# Mutations in a minibinder designed against 2-iminobutanoate/2-iminopropanoate deaminase

The target was a bacterial 2-iminobutanoate/2-iminopropanoate deaminase.

Target sequence: MLYISGQLSRDPDTGRTAPGGARDHAVLALANMERVLCEAGLSKADVVQCRIYISDIDMWDEVNEAYSEFFTDHKPARCVVPCGKLHFGCLVEIEAVAEVPK

Starting binder sequence: SLYSGKAIVFRPRDVEDGRIVRYVVVVDENGRVLEKMKLSRDEMRRFRRRVAREPGVKLLIASNRPIDDEELKEQILSLFRQ

Co-folded model of the target and the binder:
């Protein structure tokens, strides 16, 4: 099993927070998660669970749209958690668990 | 497997003296640190890919936000309680 700890909506190489709104932040946080999966030799199809932290409950619909576009064929178990301020002014943070095929 | 029953923790965005450092921590089932390795970006990527297929290994990719040692320890220990 691969455990992906909190992936914020910022570029992990530059530290720059995503521009734009909650949808843009969700896209970047999901891309960060996918980057980690690919580096481990996995894909989004291997994800079995996501937990999505959003800084404001009013962002739920925008974040859900990005999530649904990302997970079109395979849909892991999902929990969305409103949580207040995240680091670096990020609006979205994603945790995930992926299964490693034998 | 050399890593069976252990957790391998990747910390690609740790900071030391204002610089980003990348290292791997190998931890046993009781949360005891067995090994700490400092890897280049490419070595880290190759190691992650290789160990992803090892049976009995728990892999933890640490957050791209600051995590203090106490929080990291709790994340490591929780891997063995699941």
């Amino acid at each position: 099993m691969l455990y992906i700890s909190g992936q914020l909506s910022r570029d992990p190489d530059t530290g720059r927070t995503a521009p734009g709104g909650a949808r843009d932040h969700a896209v970047l946080a999901l891309a960060n998660m996918e980057r980690v999966l690919c580096e481990a030799g996995l894909s989004k199809a291997d994800v079995v669970q996501c937990r999505i932290y959003i800084s404001d409950i009013d962002m739920w619909d925008e974040v859900n749209e990005a999530y649904s576009e990302f997970f079109t064929d395979h849909k892991p178990a999902r929990c969305v958690v409103p949580c207040g301020k995240l680091h670096f002014g990020c609006l979205v943070e994603i945790e995930a668990v992926a299964e490693v095929p034998k | 497997s050399l890593y069976s029953g252990k957790a391998i923790v990747f910390r690609p965005r740790d900071v030391e003296d204002g610089r980003i450092v990348r290292y791997v921590v190998v931890v046993d089932e009781n949360g005891r640190v067995l090994e700490k390795m400092k890897l280049s970006r490419d070595e880290m990527r190759r190691f992650r890919r290789r160990v992803a297929r090892e049976p009995g290994v728990k892999l933890l990719i640490a957050s791209n936000r600051p995590i203090d040692d106490e929080e990291l320890k709790e994340q490591i220990l929780s891997l063995f309680r699941q």

Nothing was assayed; all structures and effects on binding were predicted by a model.

## Design 1

The variant with arginine 45 to asparagine, leucine 59 to tyrosine and glutamine 75 to histidine was predicted to bind far more weakly than the template, initially the starting binder. In the template, Leu59 paired through its backbone with target Met1 and Tyr3, while helical Arg45 and Gln75 met target Glu39 and Ser5, respectively. The variant could not be placed reliably, leaving the cause unresolved.

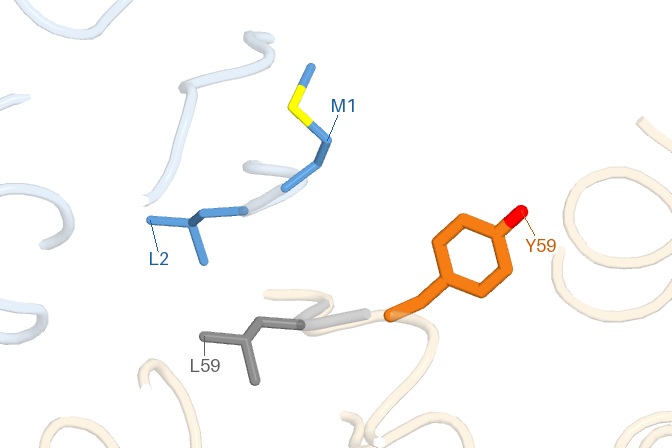
Leucine 59 to tyrosine (old side chain gray, new orange) beside target Met1 and Leu2 (blue). In every panel, a dashed line is a polar contact in that particular model; the description keeps to bonds found in a majority of the models.

## Design 2

Carrying lysine 58 to tyrosine and leucine 79 to tyrosine, the binder was severely impaired in predicted binding relative to the template. Its loop residue Lys58 had only grazed target Met1, whereas Leu79, in helix 2, had rested against target Tyr3. No dependable complex emerged to show how either new ring was accommodated.

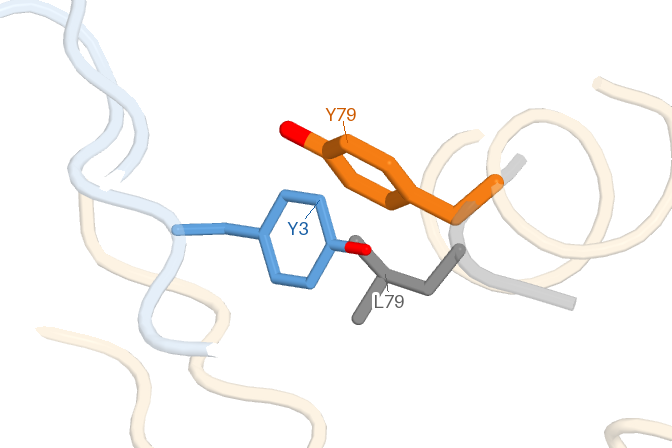
Leucine 79 to tyrosine, overlaid on the template pose, with target Tyr3.

## Design 3

With arginine 48 to leucine and serine 63 to alanine, the binder was expected to bind more avidly, and it became the template. In helix 1, Leu48 gave up a salt bridge to target Glu39 but still touched target Ala40. Loop residue Ala63 stayed against target Ser5 and Gly6 without the serine's hydrogen bond. Binder Arg41 gained a salt bridge to target Glu39, and binder Arg49 a hydrogen bond to that residue's backbone, which may have compensated. Neither mutation could be credited alone.

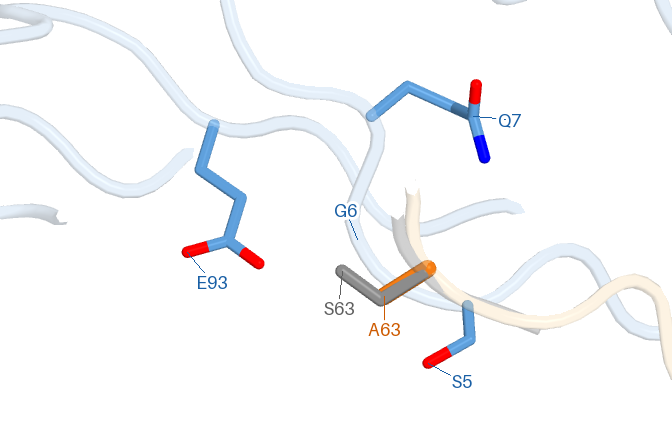
Serine 63 to alanine with target Ser5, Gly6, Gln7 and Glu93.

## Design 4

Relative to the template, arginine 13 to isoleucine, arginine 49 to methionine and leucine 79 to tyrosine made a far poorer predicted binder. Binder Ile13 removed a like-charge approach to target Arg10, and Tyr79 still met target Tyr3. In helix 1, however, Met49 could not donate the arginine's hydrogen bonds to the backbone of target Cys38 and Glu39. That loss, with neighboring helix contacts, plausibly contributed.

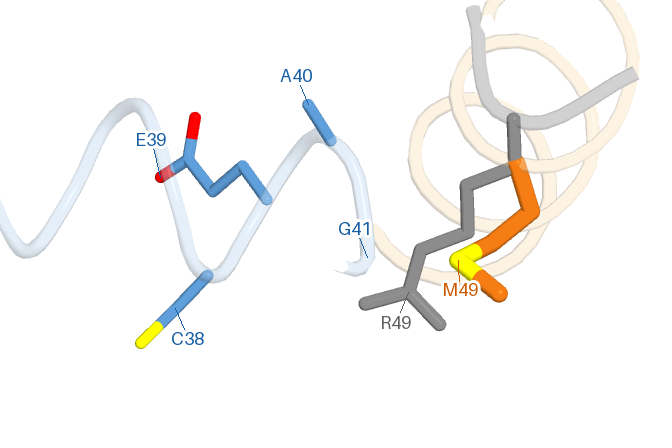
Arginine 49 to methionine with target Cys38 through Gly41.

## Design 5

The variant with arginine 45 to proline, arginine 65 to glutamine and proline 66 to threonine showed much weaker computed binding than the template. Binder Arg65 had formed a salt bridge with target Glu93, and Pro66 had lain against target His87 and Phe88. Proline may have distorted helix 1, but the variant's placement was too uncertain to tell.

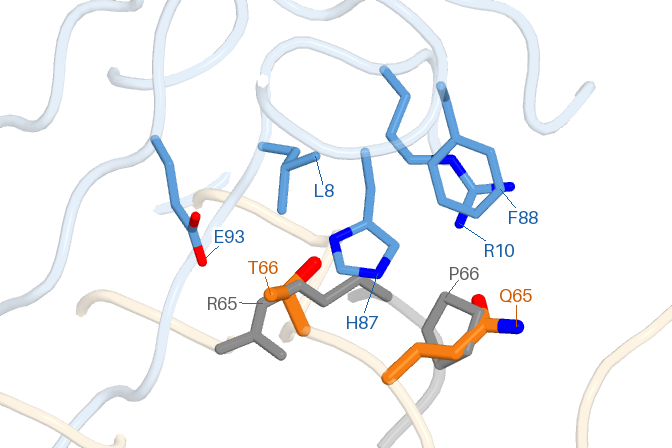
Arginine 65 to glutamine and proline 66 to threonine, overlaid on the template pose, with target His87, Phe88 and Glu93.

## Design 6

Carrying arginine 49 to histidine, arginine 53 to isoleucine and asparagine 64 to glutamate, the binder fell far below the template in predicted binding. Its loop residue Asn64 had hydrogen-bonded to target Gly6, Leu8 and Arg10; Glu64 instead paired with target Arg35. Binder His49 lost the arginine's hydrogen bonds, and Ile53 made no lasting contact. New salt bridges apparently did not offset these losses.

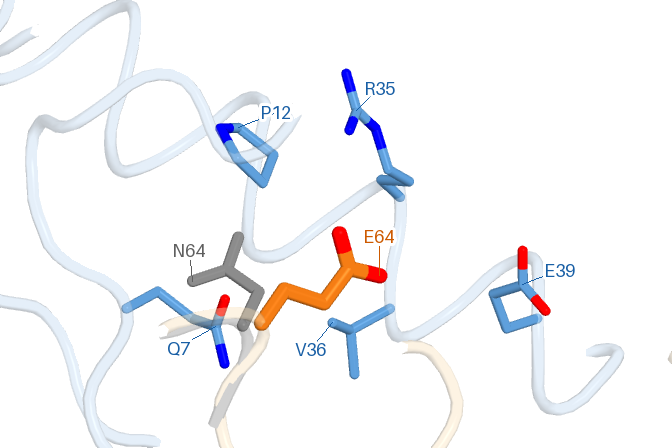
Asparagine 64 to glutamate, with the template overlaid on the new pose, near target Arg35 and Val36.

## Design 7

With alanine 52 to methionine, proline 66 to methionine and leucine 79 to isoleucine, the binder was expected to bind far less avidly than the template. The original residues had touched target Val100, the His87–Phe88 pair and Tyr3, respectively. All replacements were nonpolar, suggesting that shape mattered, although no credible pose was available to confirm it.

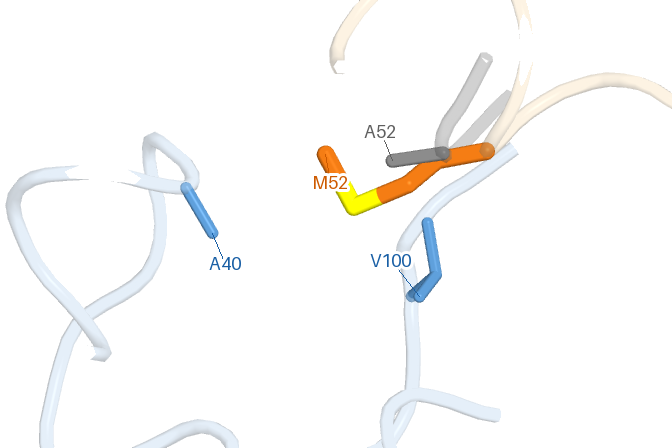
Alanine 52 to methionine with target Ala40 and Val100.

## Design 8

Relative to the template, arginine 41 to serine, alanine 63 to valine and glutamine 82 to asparagine made a much poorer modelled binder. Binder Arg41 had paired with target Glu39, and terminal Gln82 had hydrogen-bonded to target Tyr3. Branched Val63 may have crowded target Ser5 and Gly6, but the complex was poorly defined.

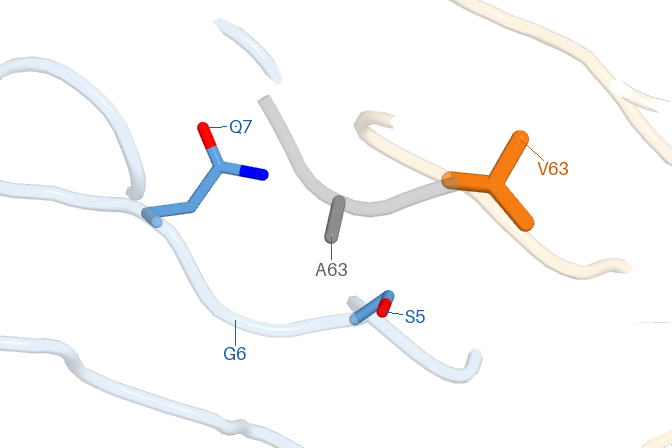
Alanine 63 to valine with target Ser5, Gly6 and Gln7.

## Design 9

The variant with arginine 49 to tyrosine, alanine 63 to glutamine and asparagine 64 to valine was predicted to bind far more weakly than the template. It found no convincing position on the target. Replacing both binder Arg49 and Asn64 may have removed hydrogen bonds to two separate stretches of target backbone.

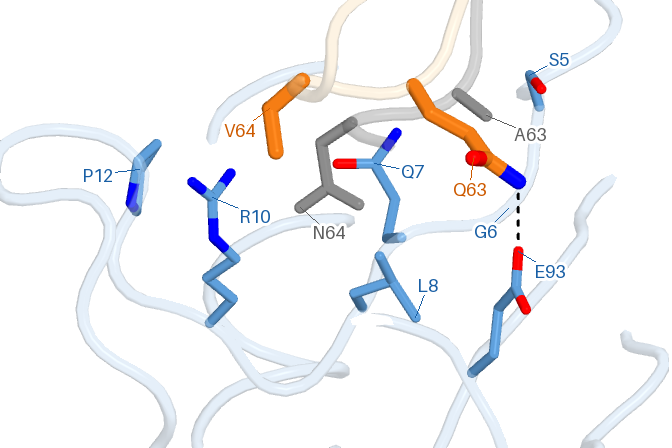
Asparagine 64 to valine and alanine 63 to glutamine with target Ser5 through Leu8 and Arg10.

## Design 10

Carrying leucine 60 to threonine and asparagine 64 to leucine, the binder was greatly impaired in computed binding against the template. The pose shifted, and Thr60, in binder strand 5, only brushed target Tyr3, where leucine had packed. Binder Leu64 met target Val36, an apparently poor exchange for the asparagine's hydrogen bonds.

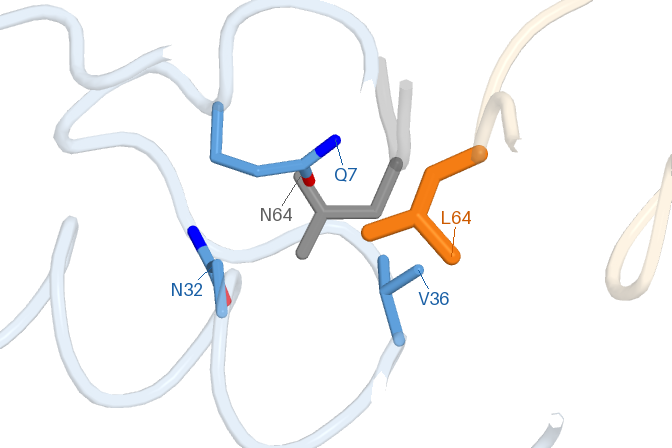
Asparagine 64 to leucine, with the template overlaid on the new pose, near target Gln7, Asn32 and Val36.

## Design 11

With arginine 13 to asparagine, leucine 59 to methionine and alanine 63 to glutamine, the binder was expected to bind much less avidly than the template. Binder Asn13 touched target Pro12, and Met59 kept its backbone pairing but left target Leu2. Gln63 still met target Ser5 and Gly6, yet its bulk may have disturbed the binder loop, where Arg65 and Pro66 lost contacts with target Glu93 and His87.

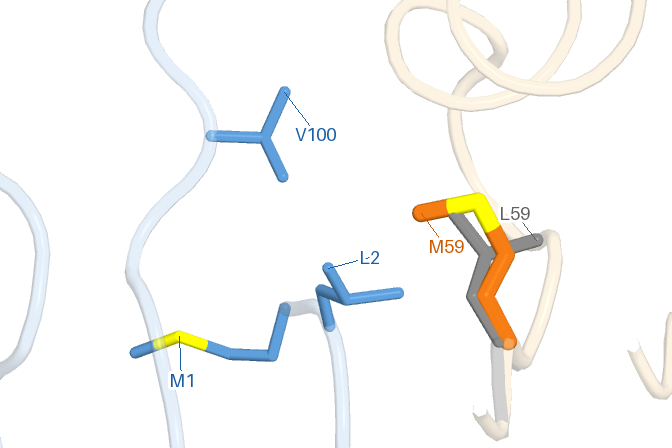
Leucine 59 to methionine with target Met1, Leu2 and Val100.

## Design 12

Relative to the template, alanine 52 to methionine, leucine 60 to valine and asparagine 64 to methionine made a far poorer predicted binder. Binder Met52 still touched target Val100, but the pose moved, pairing the binder's Val60 and Ala62 backbones with target Tyr3. Met64 merely leaned on target Gln7, again suggesting that the asparagine's hydrogen bonds mattered.

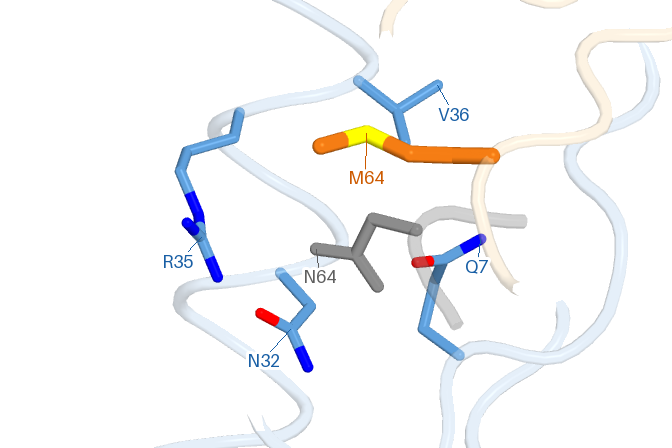
Asparagine 64 to methionine, with the template overlaid on the new pose, near target Gln7, Asn32, Arg35 and Val36.

## Design 13

The variant with arginine 49 to lysine and leucine 60 to phenylalanine showed far weaker modelled binding than the template. Binder Phe60 touched target Tyr3 and Ser5, while binder Gln82 lost its packing against that tyrosine. Lys49 kept the positive charge but not the hydrogen bonds to target Cys38 and Glu39, so arginine's reach and multiple donors may have mattered more than charge.

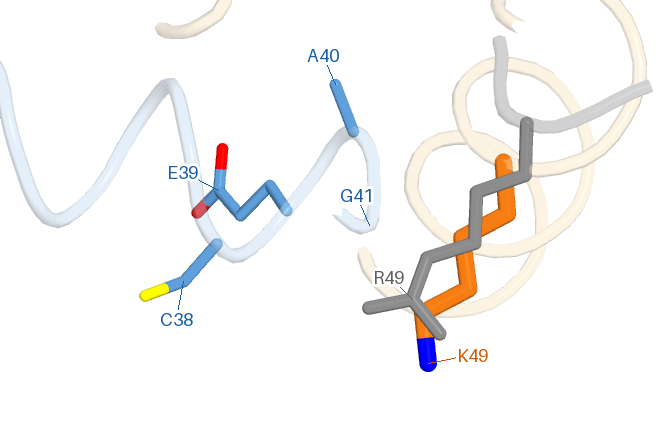
Arginine 49 to lysine with target Cys38 through Gly41.

## Design 14

Carrying arginine 45 to lysine and arginine 49 to phenylalanine, the binder was impaired in predicted binding relative to the template. In a shifted pose, its Lys45 met target Gly41, and Phe49 lay against target Leu42, Val100 and Pro101. This nonpolar packing apparently did not repay the hydrogen bonds lost at binder positions 49 and 59.

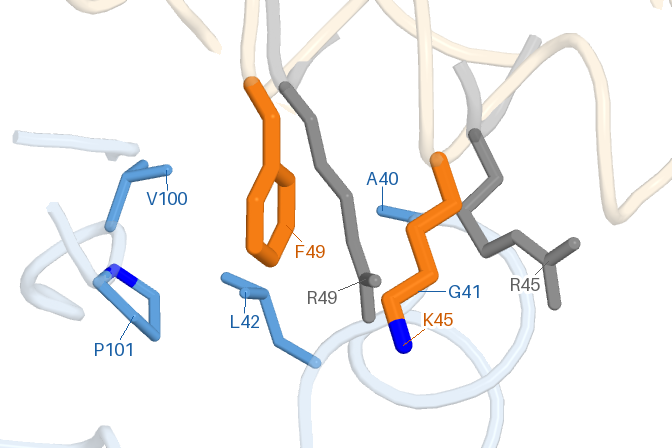
Arginine 49 to phenylalanine and arginine 45 to lysine, with the template overlaid on the new pose, near target Gly41, Leu42, Val100 and Pro101.

## Design 15

With arginine 41 to glutamate, leucine 59 to phenylalanine and arginine 65 to glycine, the binder was expected to bind far more avidly, and it became the template. Local contacts did not explain this: binder Glu41 faced the like-charged target Glu39, Gly65 lost the salt bridge to target Glu93, and Phe59 packed against target Tyr3 instead of hydrogen-bonding to it.

The binder had repositioned, however. Its Phe10 now covered target Leu2 and Val36, its Pro12 also reached that valine, and its Leu60 and Ala62 paired with the target's N-terminal backbone. The added nonpolar packing may have driven the gain, but no mutation was tested alone.

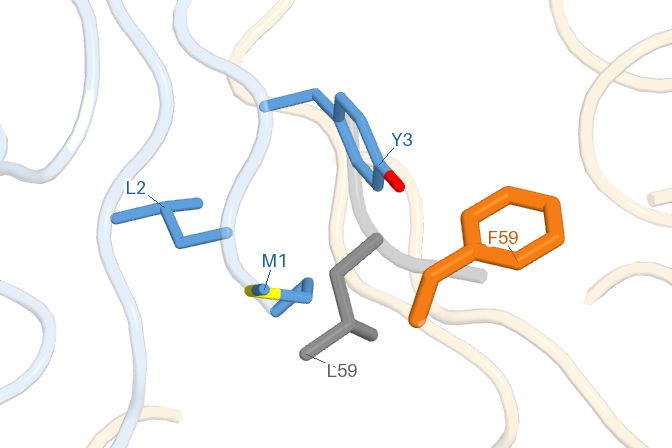
Leucine 59 to phenylalanine with target Met1, Leu2 and Tyr3.

## Design 16

Relative to the new template, valine 9 to isoleucine, proline 12 to leucine and methionine 44 to leucine made a much poorer predicted binder. Binder Ile9 and Leu44 made no persistent target contact, while Leu12 spread across target Arg35, Val36 and Glu39. Losing the rigid proline may have rearranged its loop, since binder Asp14 lost a salt bridge to target Arg10 and Val15 released target Arg10 and Asp13.

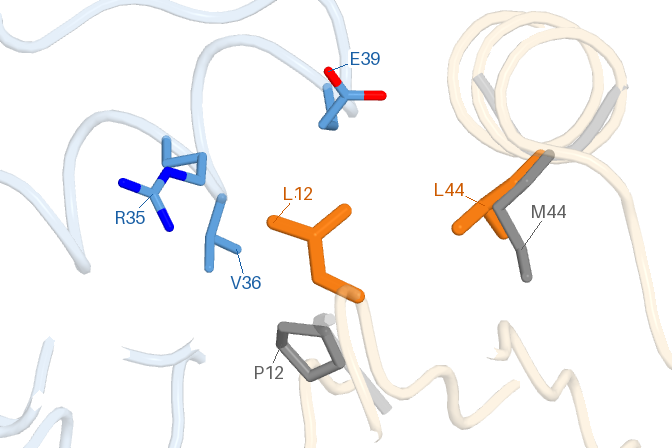
Proline 12 to leucine and methionine 44 to leucine with target Arg35, Val36 and Glu39.

## Design 17

The variant with valine 15 to aspartate, arginine 49 to asparagine and asparagine 64 to serine was predicted to bind far more weakly than the template. Binder Val15 had rested on target Asp13, which an aspartate might repel. The shorter Asn49 and Ser64 may have fallen short of the target backbone at Cys38 and Gly6, although no reliable pose was obtained.

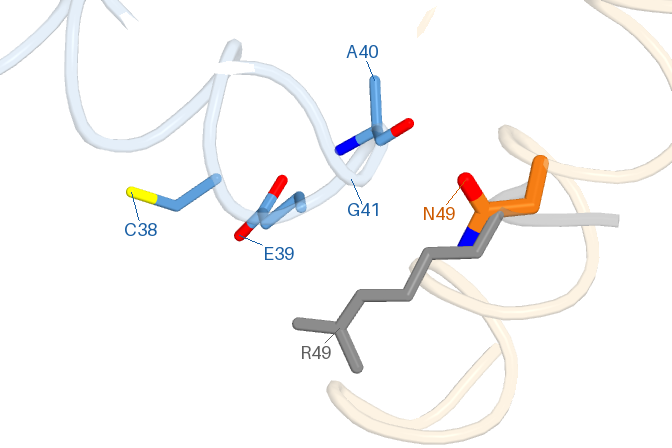
Arginine 49 to asparagine with target Cys38 through Gly41.

## Final design and target preferences

Design 15 was the best overall, with far better predicted binding than the starting binder. It carried Leu48 and Ala63 from design 3, plus Glu41, Phe59 and Gly65.

Final binder sequence: SLYSGKAIVFRPRDVEDGRIVRYVVVVDENGRVLEKMKLSEDEMRRFLRRVAREPGVKFLIAANGPIDDEELKEQILSLFRQ

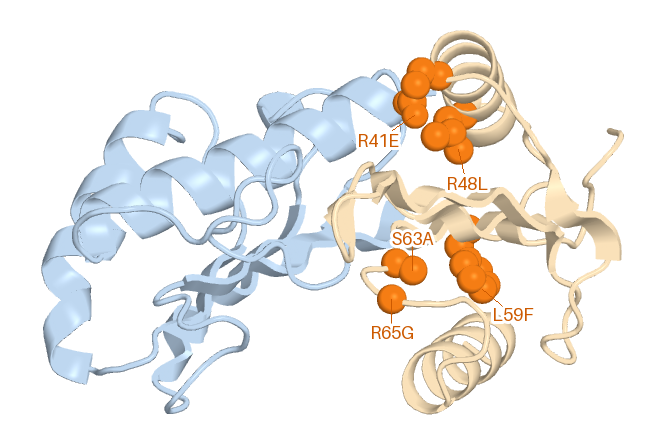
The final complex, with the target pale blue, the binder pale orange and side chains that differ from the start as orange spheres.

The predictions favored backbone pairing of binder Leu60 and Ala62 with target Met1, Tyr3 and Ser5, flanked by nonpolar side chains: Phe59 and Leu79 on target Tyr3, Phe10 on target Leu2 and Val36, and Pro12 on target Val36. They also favored arginine at binder position 49 and asparagine at 64 to hydrogen-bond to the target backbone, and a small residue at 63. Binder Arg13, Asp14 and Arg22 complemented the charges of target Asp13, Arg10 and Glu39, respectively.

The predictions disfavored replacing binder Arg49, Leu60 or Asn64, placing valine or glutamine at 63 and, on thinner evidence, altering Pro12, Val15 or Leu79. Because mutations always came in combination, each preference remained an inference.